Biochemist: The target is a type II toxin-antitoxin system RelE/ParE family toxin from Photorhabdus: MSSVIVTPAATRDINRLIDFLYQRDTVAAKSALSIISKHIQALESNVLSGRPTEIYPLFELIIPFGGTGYILLYRELPGSNTRYILAIRHQREINYKH

The starting nanobody is: QVQLVESGGGLVQPRGSLRLSCAASGFTYEIIIMSWYRQAPGKEREMVSTISVGRGRKNYSDSVKGRFTISRDNAKNTVYLHMNSLKPEDTAVYYCNAVSVVSEPWGQGTQVTVSS

Backbone model:
């Protein structure tokens, strides 16, 4: 059985991304937060898996939203049942903000 | 487990007031957005008001703007809906919703009835 831990840095990323949308469209902000939460839950239940990055043991999951989306970075070590959510960015951002 | 417990509904006369409460408990991760929705018989559930927990940003549907106020008590992890100048069309079941990074539970709902 797998589990998920959302790091404080990833939580700050989610708050930043959602606050940006909330200022422009609160319906979109709530929808985006819901979709992010559902993808995190899917990682927890092992219904979804991200793809490996160039840096072991880091993985990325694409979270589609509208015409764009978010990219979630997580760590999973062999033999561990736990995925650590490290960061989330909008796909148009060049890099993670921490 | 995560829970939202709503209270404060009831029967009220037109132009009356009510305060709804939604107490959140059992969350492992901070709540990011809390919301009030309502559903009248035969209608779809509609957004009434939202509040972002971090920055305290508030939003209201056009139908309640100026009459309803959302507020939050950080110490008790509770959100309120202060409803003033109530109209018969405000009659509905009011639902609380909270979204964290891993969950988005709904409360059981509380009935508000504004007699005509």

Structural biologist: All structures and binding outcomes here come from computed models of the complex, not from measurements.

Biochemist: Numbering sequentially along each chain, the first candidate is Ser35Ala/Ser52Gly. In CDR1, Ser35 grazes target Lys30, and in CDR2, Ser52 rests against target Tyr22. What happens?

Structural biologist: It ranks about level with the start, which is retained. Ala35 sits more snugly against Lys30, but Gly52 hardly reaches Tyr22, and binder Arg57 stops leaning on target Asp19. Small gains and losses may cancel.

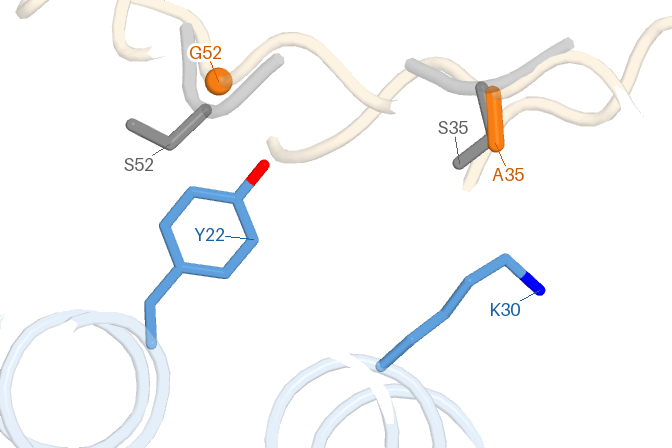
Ser35Ala/Ser52Gly is shown near target Tyr22 and Lys30, with old side chains gray, new ones orange and target residues blue. Throughout, dashed lines are the polar contacts of just the one model drawn; the discussion ignores those that don't recur across predictions.

Biochemist: What about Ile32Ala/Arg55Ile? Ile32 in CDR1 lies against target Leu33, while Arg55 in CDR2 forms a salt bridge with target Asp19.

Structural biologist: That ranks far worse, with no reliable placement of the nanobody. Shrinking a hydrophobic side chain and removing a charge pair could both cost something, but their effects cannot be separated.

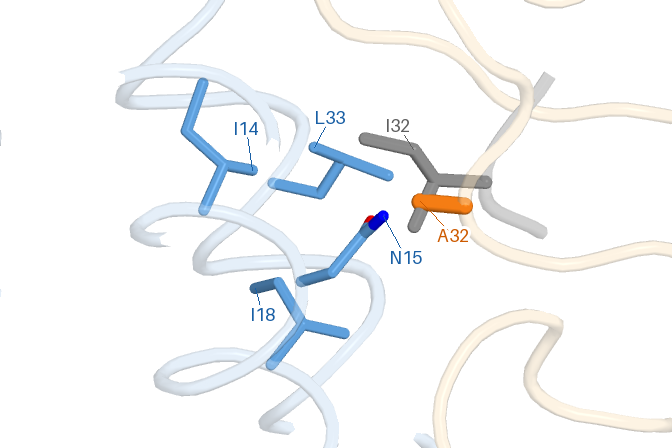
Ile32Ala is shown with target Ile14, Asn15, Ile18 and Leu33.

Biochemist: And Ile32Leu alone, at that same contact with target Leu33?

Structural biologist: The predicted effect is strongly negative. Leu32 still meets Leu33, so the contacts do not explain it. Since leucine matches isoleucine in size, the position may depend on isoleucine's branching close to the backbone.

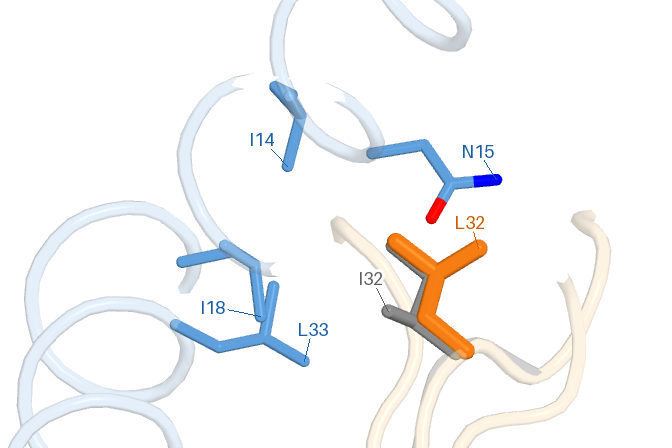
Ile32Leu appears beside target Ile14, Asn15, Ile18 and Leu33.

Biochemist: Tyr29 in CDR1 rests on target Val6 and hydrogen-bonds to its backbone, in a strand. How does Tyr29Phe fare?

Structural biologist: It ranks much lower, and the binding arrangement becomes uncertain. Phenylalanine lacks only the hydroxyl, so perhaps a large ring needs a polar anchor to settle beside this strand.

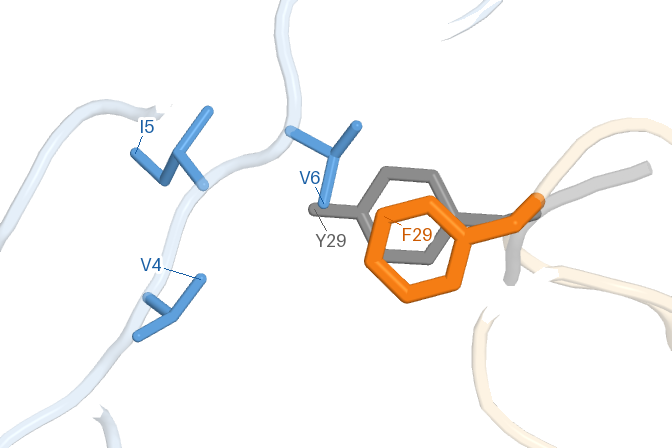
Tyr29Phe is shown alongside target Val4, Ile5 and Val6.

Biochemist: Next is Arg57Tyr/Ser100Phe. Arg57 in CDR2 lies across target Asp19, Tyr22 and Gln23, with a salt bridge to Asp19 and a backbone hydrogen bond with Tyr22. Ser100 in CDR3 just brushes target Leu33 and Ser37.

Structural biologist: The pair is predicted to be severely damaging, and no dependable complex emerges. Tyrosine cannot supply arginine's charge, and phenylalanine may crowd the target helix. Either could be responsible.

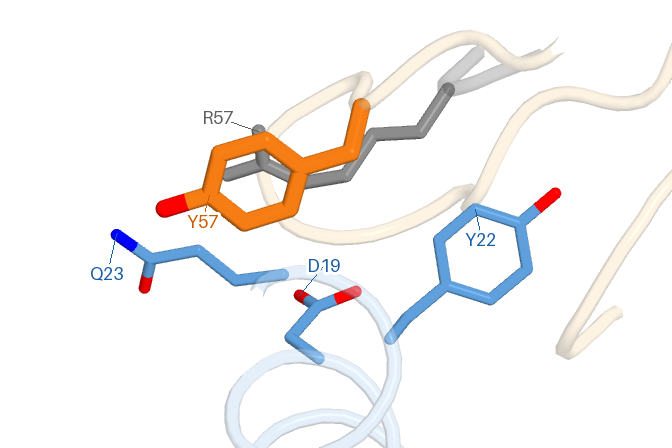
Arg57Tyr is shown with target Asp19, Tyr22 and Gln23.

Biochemist: What does Ser100Thr do at that glancing contact with target Leu33 and Ser37?

Structural biologist: It ranks worse. Thr100 touches both just as lightly, while binder Glu104 loses its salt bridge to target Lys38. The extra methyl group may nudge CDR3 without adding useful packing.

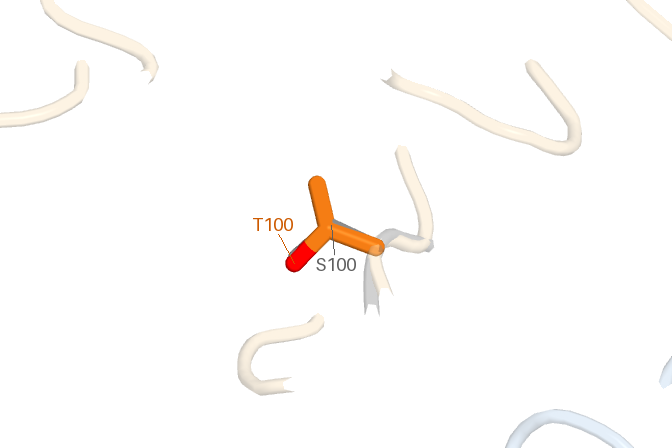
Ser100Thr is shown with no target residue close enough to be drawn.

Biochemist: Consider Ile33Arg/Ser35Arg in CDR1. Binder Ile33 nestles among target Ile18, Tyr22 and Leu33, and Ser35 skims target Lys30.

Structural biologist: This candidate ranks far lower, and its position on the target is unresolved. It plausibly pushes one long, charged side chain into a hydrophobic patch and another toward a positive lysine, though neither replacement is tested alone.

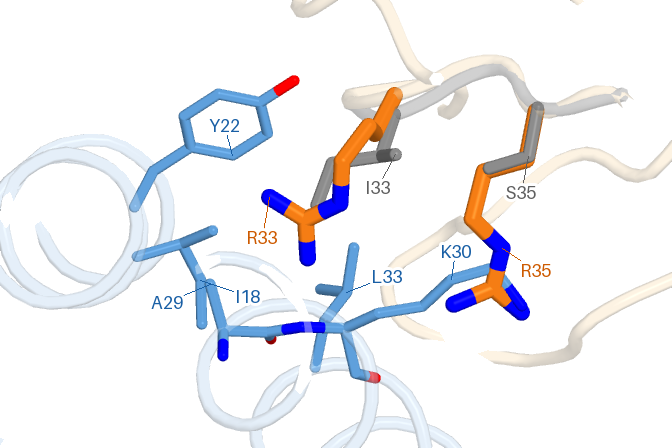
Ile33Arg/Ser35Arg is laid onto the earlier design's pose, with target Ile18, Tyr22, Ala29, Lys30 and Leu33.

Biochemist: Asn97 in CDR3 hydrogen-bonds to target Lys30. What is predicted for Asn97Val?

Structural biologist: A large negative effect, with a model too uncertain to read contacts from. Valine's side chain cannot accept a hydrogen bond, so the lysine probably loses a useful polar partner.

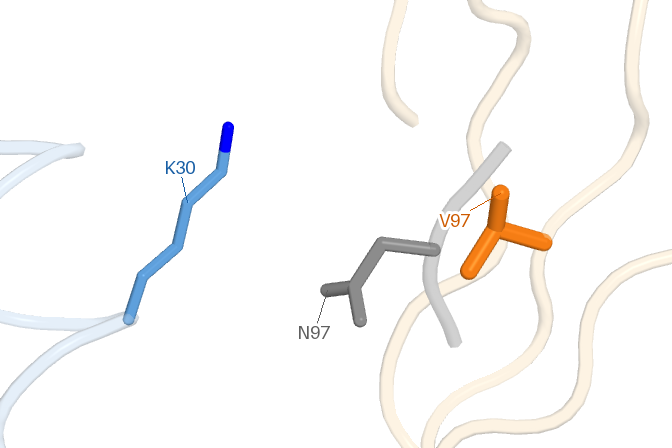
Asn97Val appears next to target Lys30.

Biochemist: Gly54 in CDR2 has no consistent contact with the target. How about Gly54Arg?

Structural biologist: It ranks far better and becomes the best design so far. Arg54 settles against target Asn15, as does binder Ile32, and binder Asn59 gains a backbone hydrogen bond with target Tyr22. No salt bridge appears for Arg54, so the benefit likely comes from its reach along the helix and the closer fit of its neighbors.

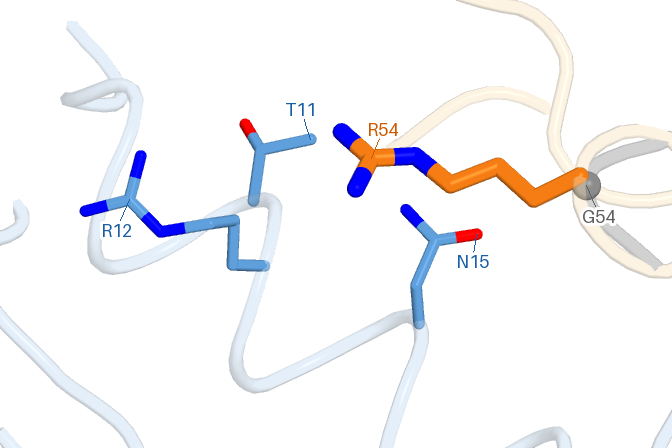
Gly54Arg is shown with target Thr11, Arg12 and Asn15.

Biochemist: With Arg54 carried forward, what about Tyr29Ile/Asn97Asp? These are the binder residues hydrogen-bonded to the target's Val6 backbone and Lys30, respectively.

Structural biologist: Together they are predicted to be highly damaging, leaving no trustworthy binding geometry. Aspartate could in principle pair with lysine, but any such benefit is not evident. The fault could lie with the new charge, isoleucine's fit against the strand, or both.

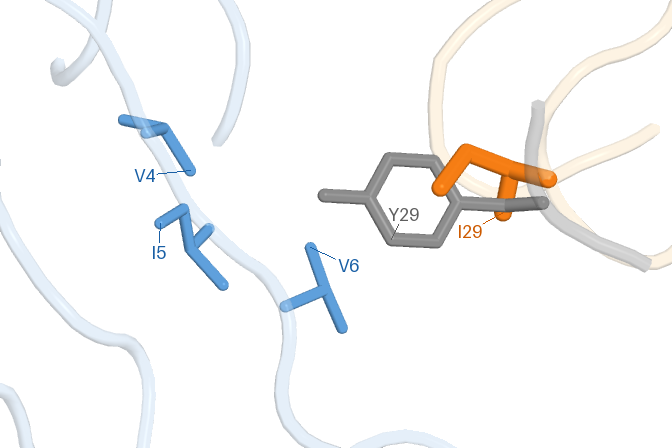
Tyr29Ile is shown beside target Val4, Ile5 and Val6.

Biochemist: Then comes Ile32Thr/Arg54Tyr. Both original residues now touch target Asn15, and Ile32 also meets target Leu33.

Structural biologist: It ranks much worse than the best design so far. Thr32 keeps only Leu33, while Tyr54 lies against target Asn15 and Asp19. Binder Glu30 loses its packing with target Thr11 and its hydrogen bond to Asn15, and binder Ile33 parts from target Ile18. CDR1 seems to loosen, although either replacement could cause that.

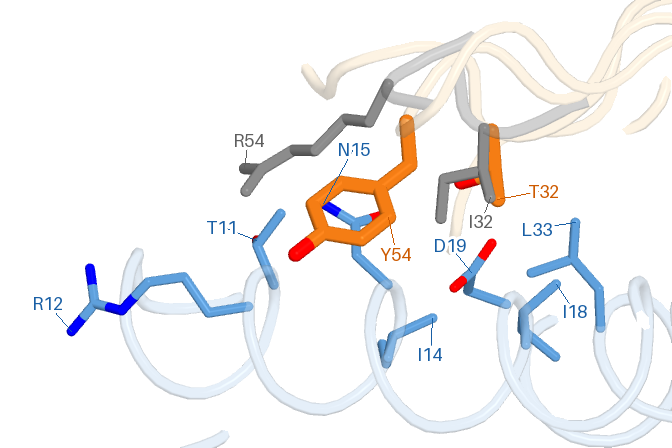
Ile32Thr/Arg54Tyr is shown with target residues including Thr11, Asn15, Ile18, Asp19 and Leu33.

Biochemist: What of Val102Thr/Glu104Asp in CDR3? Val102 has a backbone hydrogen bond with target Gln41. Glu104 rests on and hydrogen-bonds to target Ser34, and forms a salt bridge with target Lys38.

Structural biologist: The predicted effect is positive, so both replacements join the best design so far. Both hydrogen bonds persist, but Asp104 gives up the packing and salt bridge. Binder Met47, in the framework, gains contact with target Val27, and binder Val99 with target Lys30. Meanwhile, binder Tyr37 loses a hydrogen bond to Lys30, and binder Thr50 and Arg57 lose packing against target Tyr22 and Asp19, respectively. The nanobody may be reseating, but these mixed changes give no clear explanation.

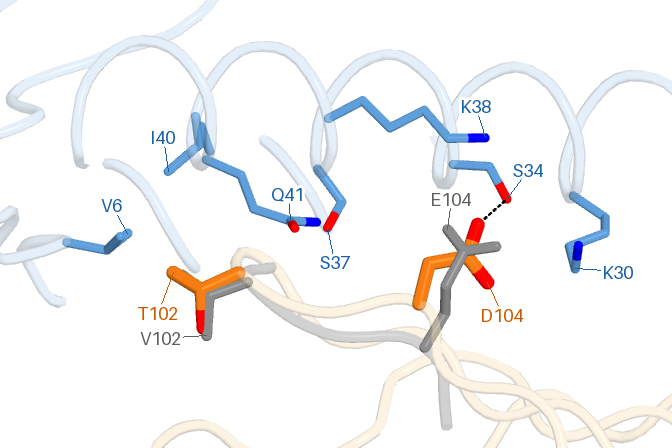
Val102Thr/Glu104Asp is shown with target residues including Lys30, Ser34, Ser37, Lys38 and Gln41.

Biochemist: Back in CDR2, Ser52 leans on target Tyr22. What does Ser52Asn do?

Structural biologist: The ranking is essentially unchanged, so serine stays. Asn52 keeps that packing and adds a backbone hydrogen bond with Tyr22 and a hydrogen bond to target Asp19. However, binder Arg57 loses its salt bridge to Asp19, suggesting that one partner simply displaces another.

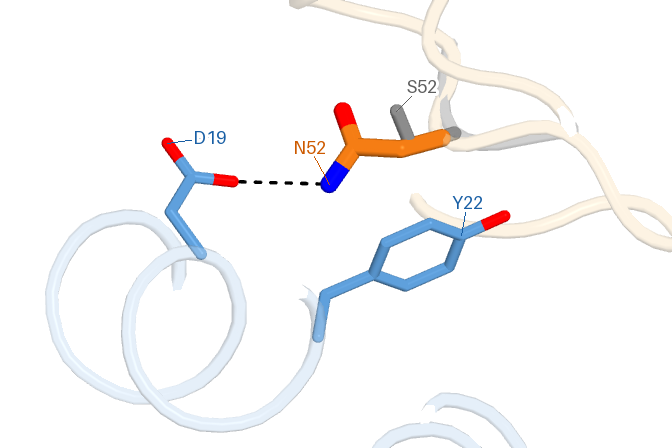
Ser52Asn appears with target Asp19 and Tyr22.

Biochemist: Val101 in CDR3 sits against target Val6 and Ile14. How does Val101Pro compare?

Structural biologist: It ranks higher and is carried forward. Pro101 keeps both hydrophobic contacts and makes a backbone hydrogen bond with target Ser37, while binder Thr102 loses its bond with target Gln41. Binder Ile32 now reaches Ile14, and binder Asn59 gains packing and a backbone hydrogen bond with target Tyr22. Proline restricts the backbone and may hold the loop in a shape that suits this surface.

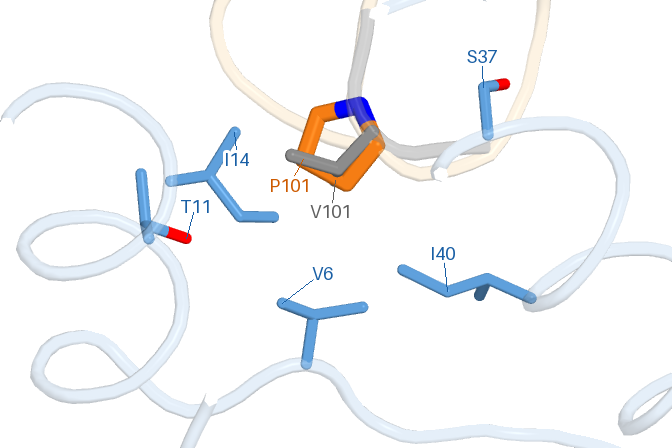
Val101Pro is shown among target Val6, Thr11, Ile14, Ser37 and Ile40.

Biochemist: And Tyr29Thr/Ile51Leu? Tyr29 still has its packing and hydrogen bond with target Val6, while Ile51 in CDR2 scarcely meets target Tyr22.

Structural biologist: The pair is predicted to be tolerated, ranking about the same, and is not adopted. Thr29 touches Val6 without the hydrogen bond, and Leu51 remains peripheral. That bond is therefore dispensable in this setting. A small polar residue may suit the site better than phenylalanine, but the surrounding sequence also differs between those candidates.

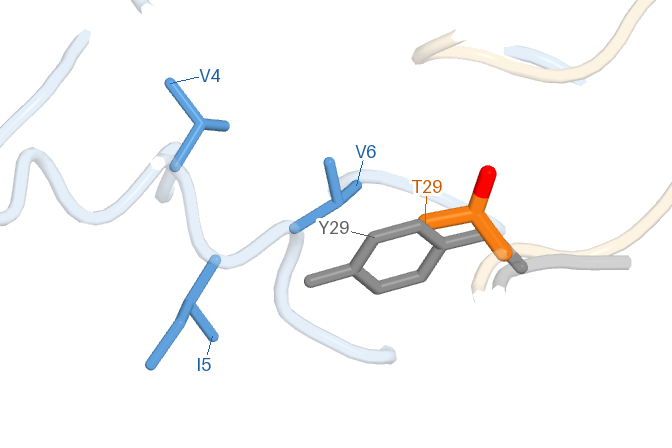
Tyr29Thr is shown next to target Val4, Ile5 and Val6.

Biochemist: Binder Asp104 hydrogen-bonds to target Ser34. What happens with Asp104Glu, which restores the starting residue?

Structural biologist: The predicted effect is neutral, and aspartate remains. Glu104 keeps the bond and recovers its packing with Ser34 and salt bridge to target Lys38. Binder Tyr37 regains its hydrogen bond to target Lys30, while binder Met47 leaves target Val27. This even trade hints that Thr102 contributed to the earlier gain, though Pro101 has since changed the loop.

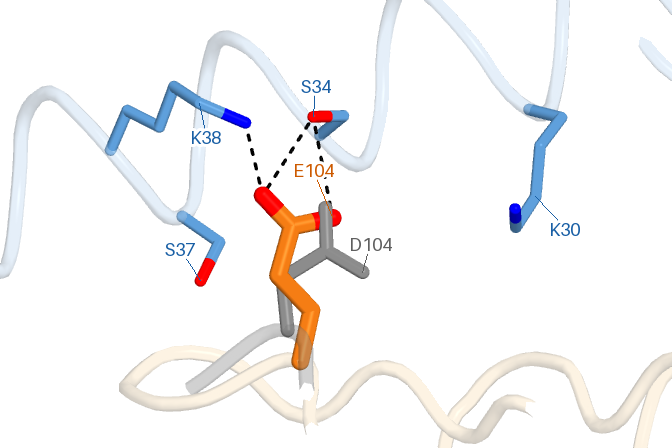
Asp104Glu is shown with target Lys30, Ser34, Ser37 and Lys38.

Biochemist: Which design is best overall?

Structural biologist: The one carrying Gly54Arg/Val101Pro/Val102Thr/Glu104Asp, which ranks far better than the start and has a confidently predicted interface: QVQLVESGGGLVQPRGSLRLSCAASGFTYEIIIMSWYRQAPGKEREMVSTISVRRGRKNYSDSVKGRFTISRDNAKNTVYLHMNSLKPEDTAVYYCNAVSPTSDPWGQGTQVTVSS

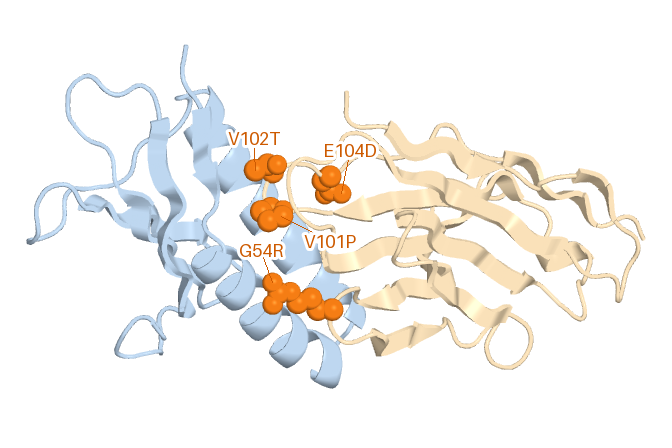
The whole final complex is shown with the target pale blue, the binder pale orange and side chains that differ from the start as orange spheres.

Biochemist: So what does this target want from a binder?

Structural biologist: The predictions favor a hydrophobic center, with binder Ile32, Ile33, Val99 and Pro101 covering target Val6, Ile14, Ile18, Tyr22 and Leu33. Shape appears to matter there, with isoleucine preferred at 32 and proline at 101.

Around that center, they favor long or polar binder side chains: Arg54 and Glu30 at target Asn15, Arg55 and Arg57 pairing with target Asp19, Thr50 and Asn59 at target Tyr22 and Thr26, and Asn97 bonding to target Lys30. The CDR3 backbone engages target Ser37, and either acidic residue at binder position 104 serves target Ser34. Binder position 29 accommodates tyrosine or, in at least one setting, threonine.

In the binder, they argue against leucine at 32, phenylalanine at 29, valine at 97 and threonine at 100. Paired replacements also caution, less specifically, against shrinking Ile32, putting arginines at 33 and 35, or removing those facing target Asp19. An added contact may bring no predicted gain when it displaces an existing one.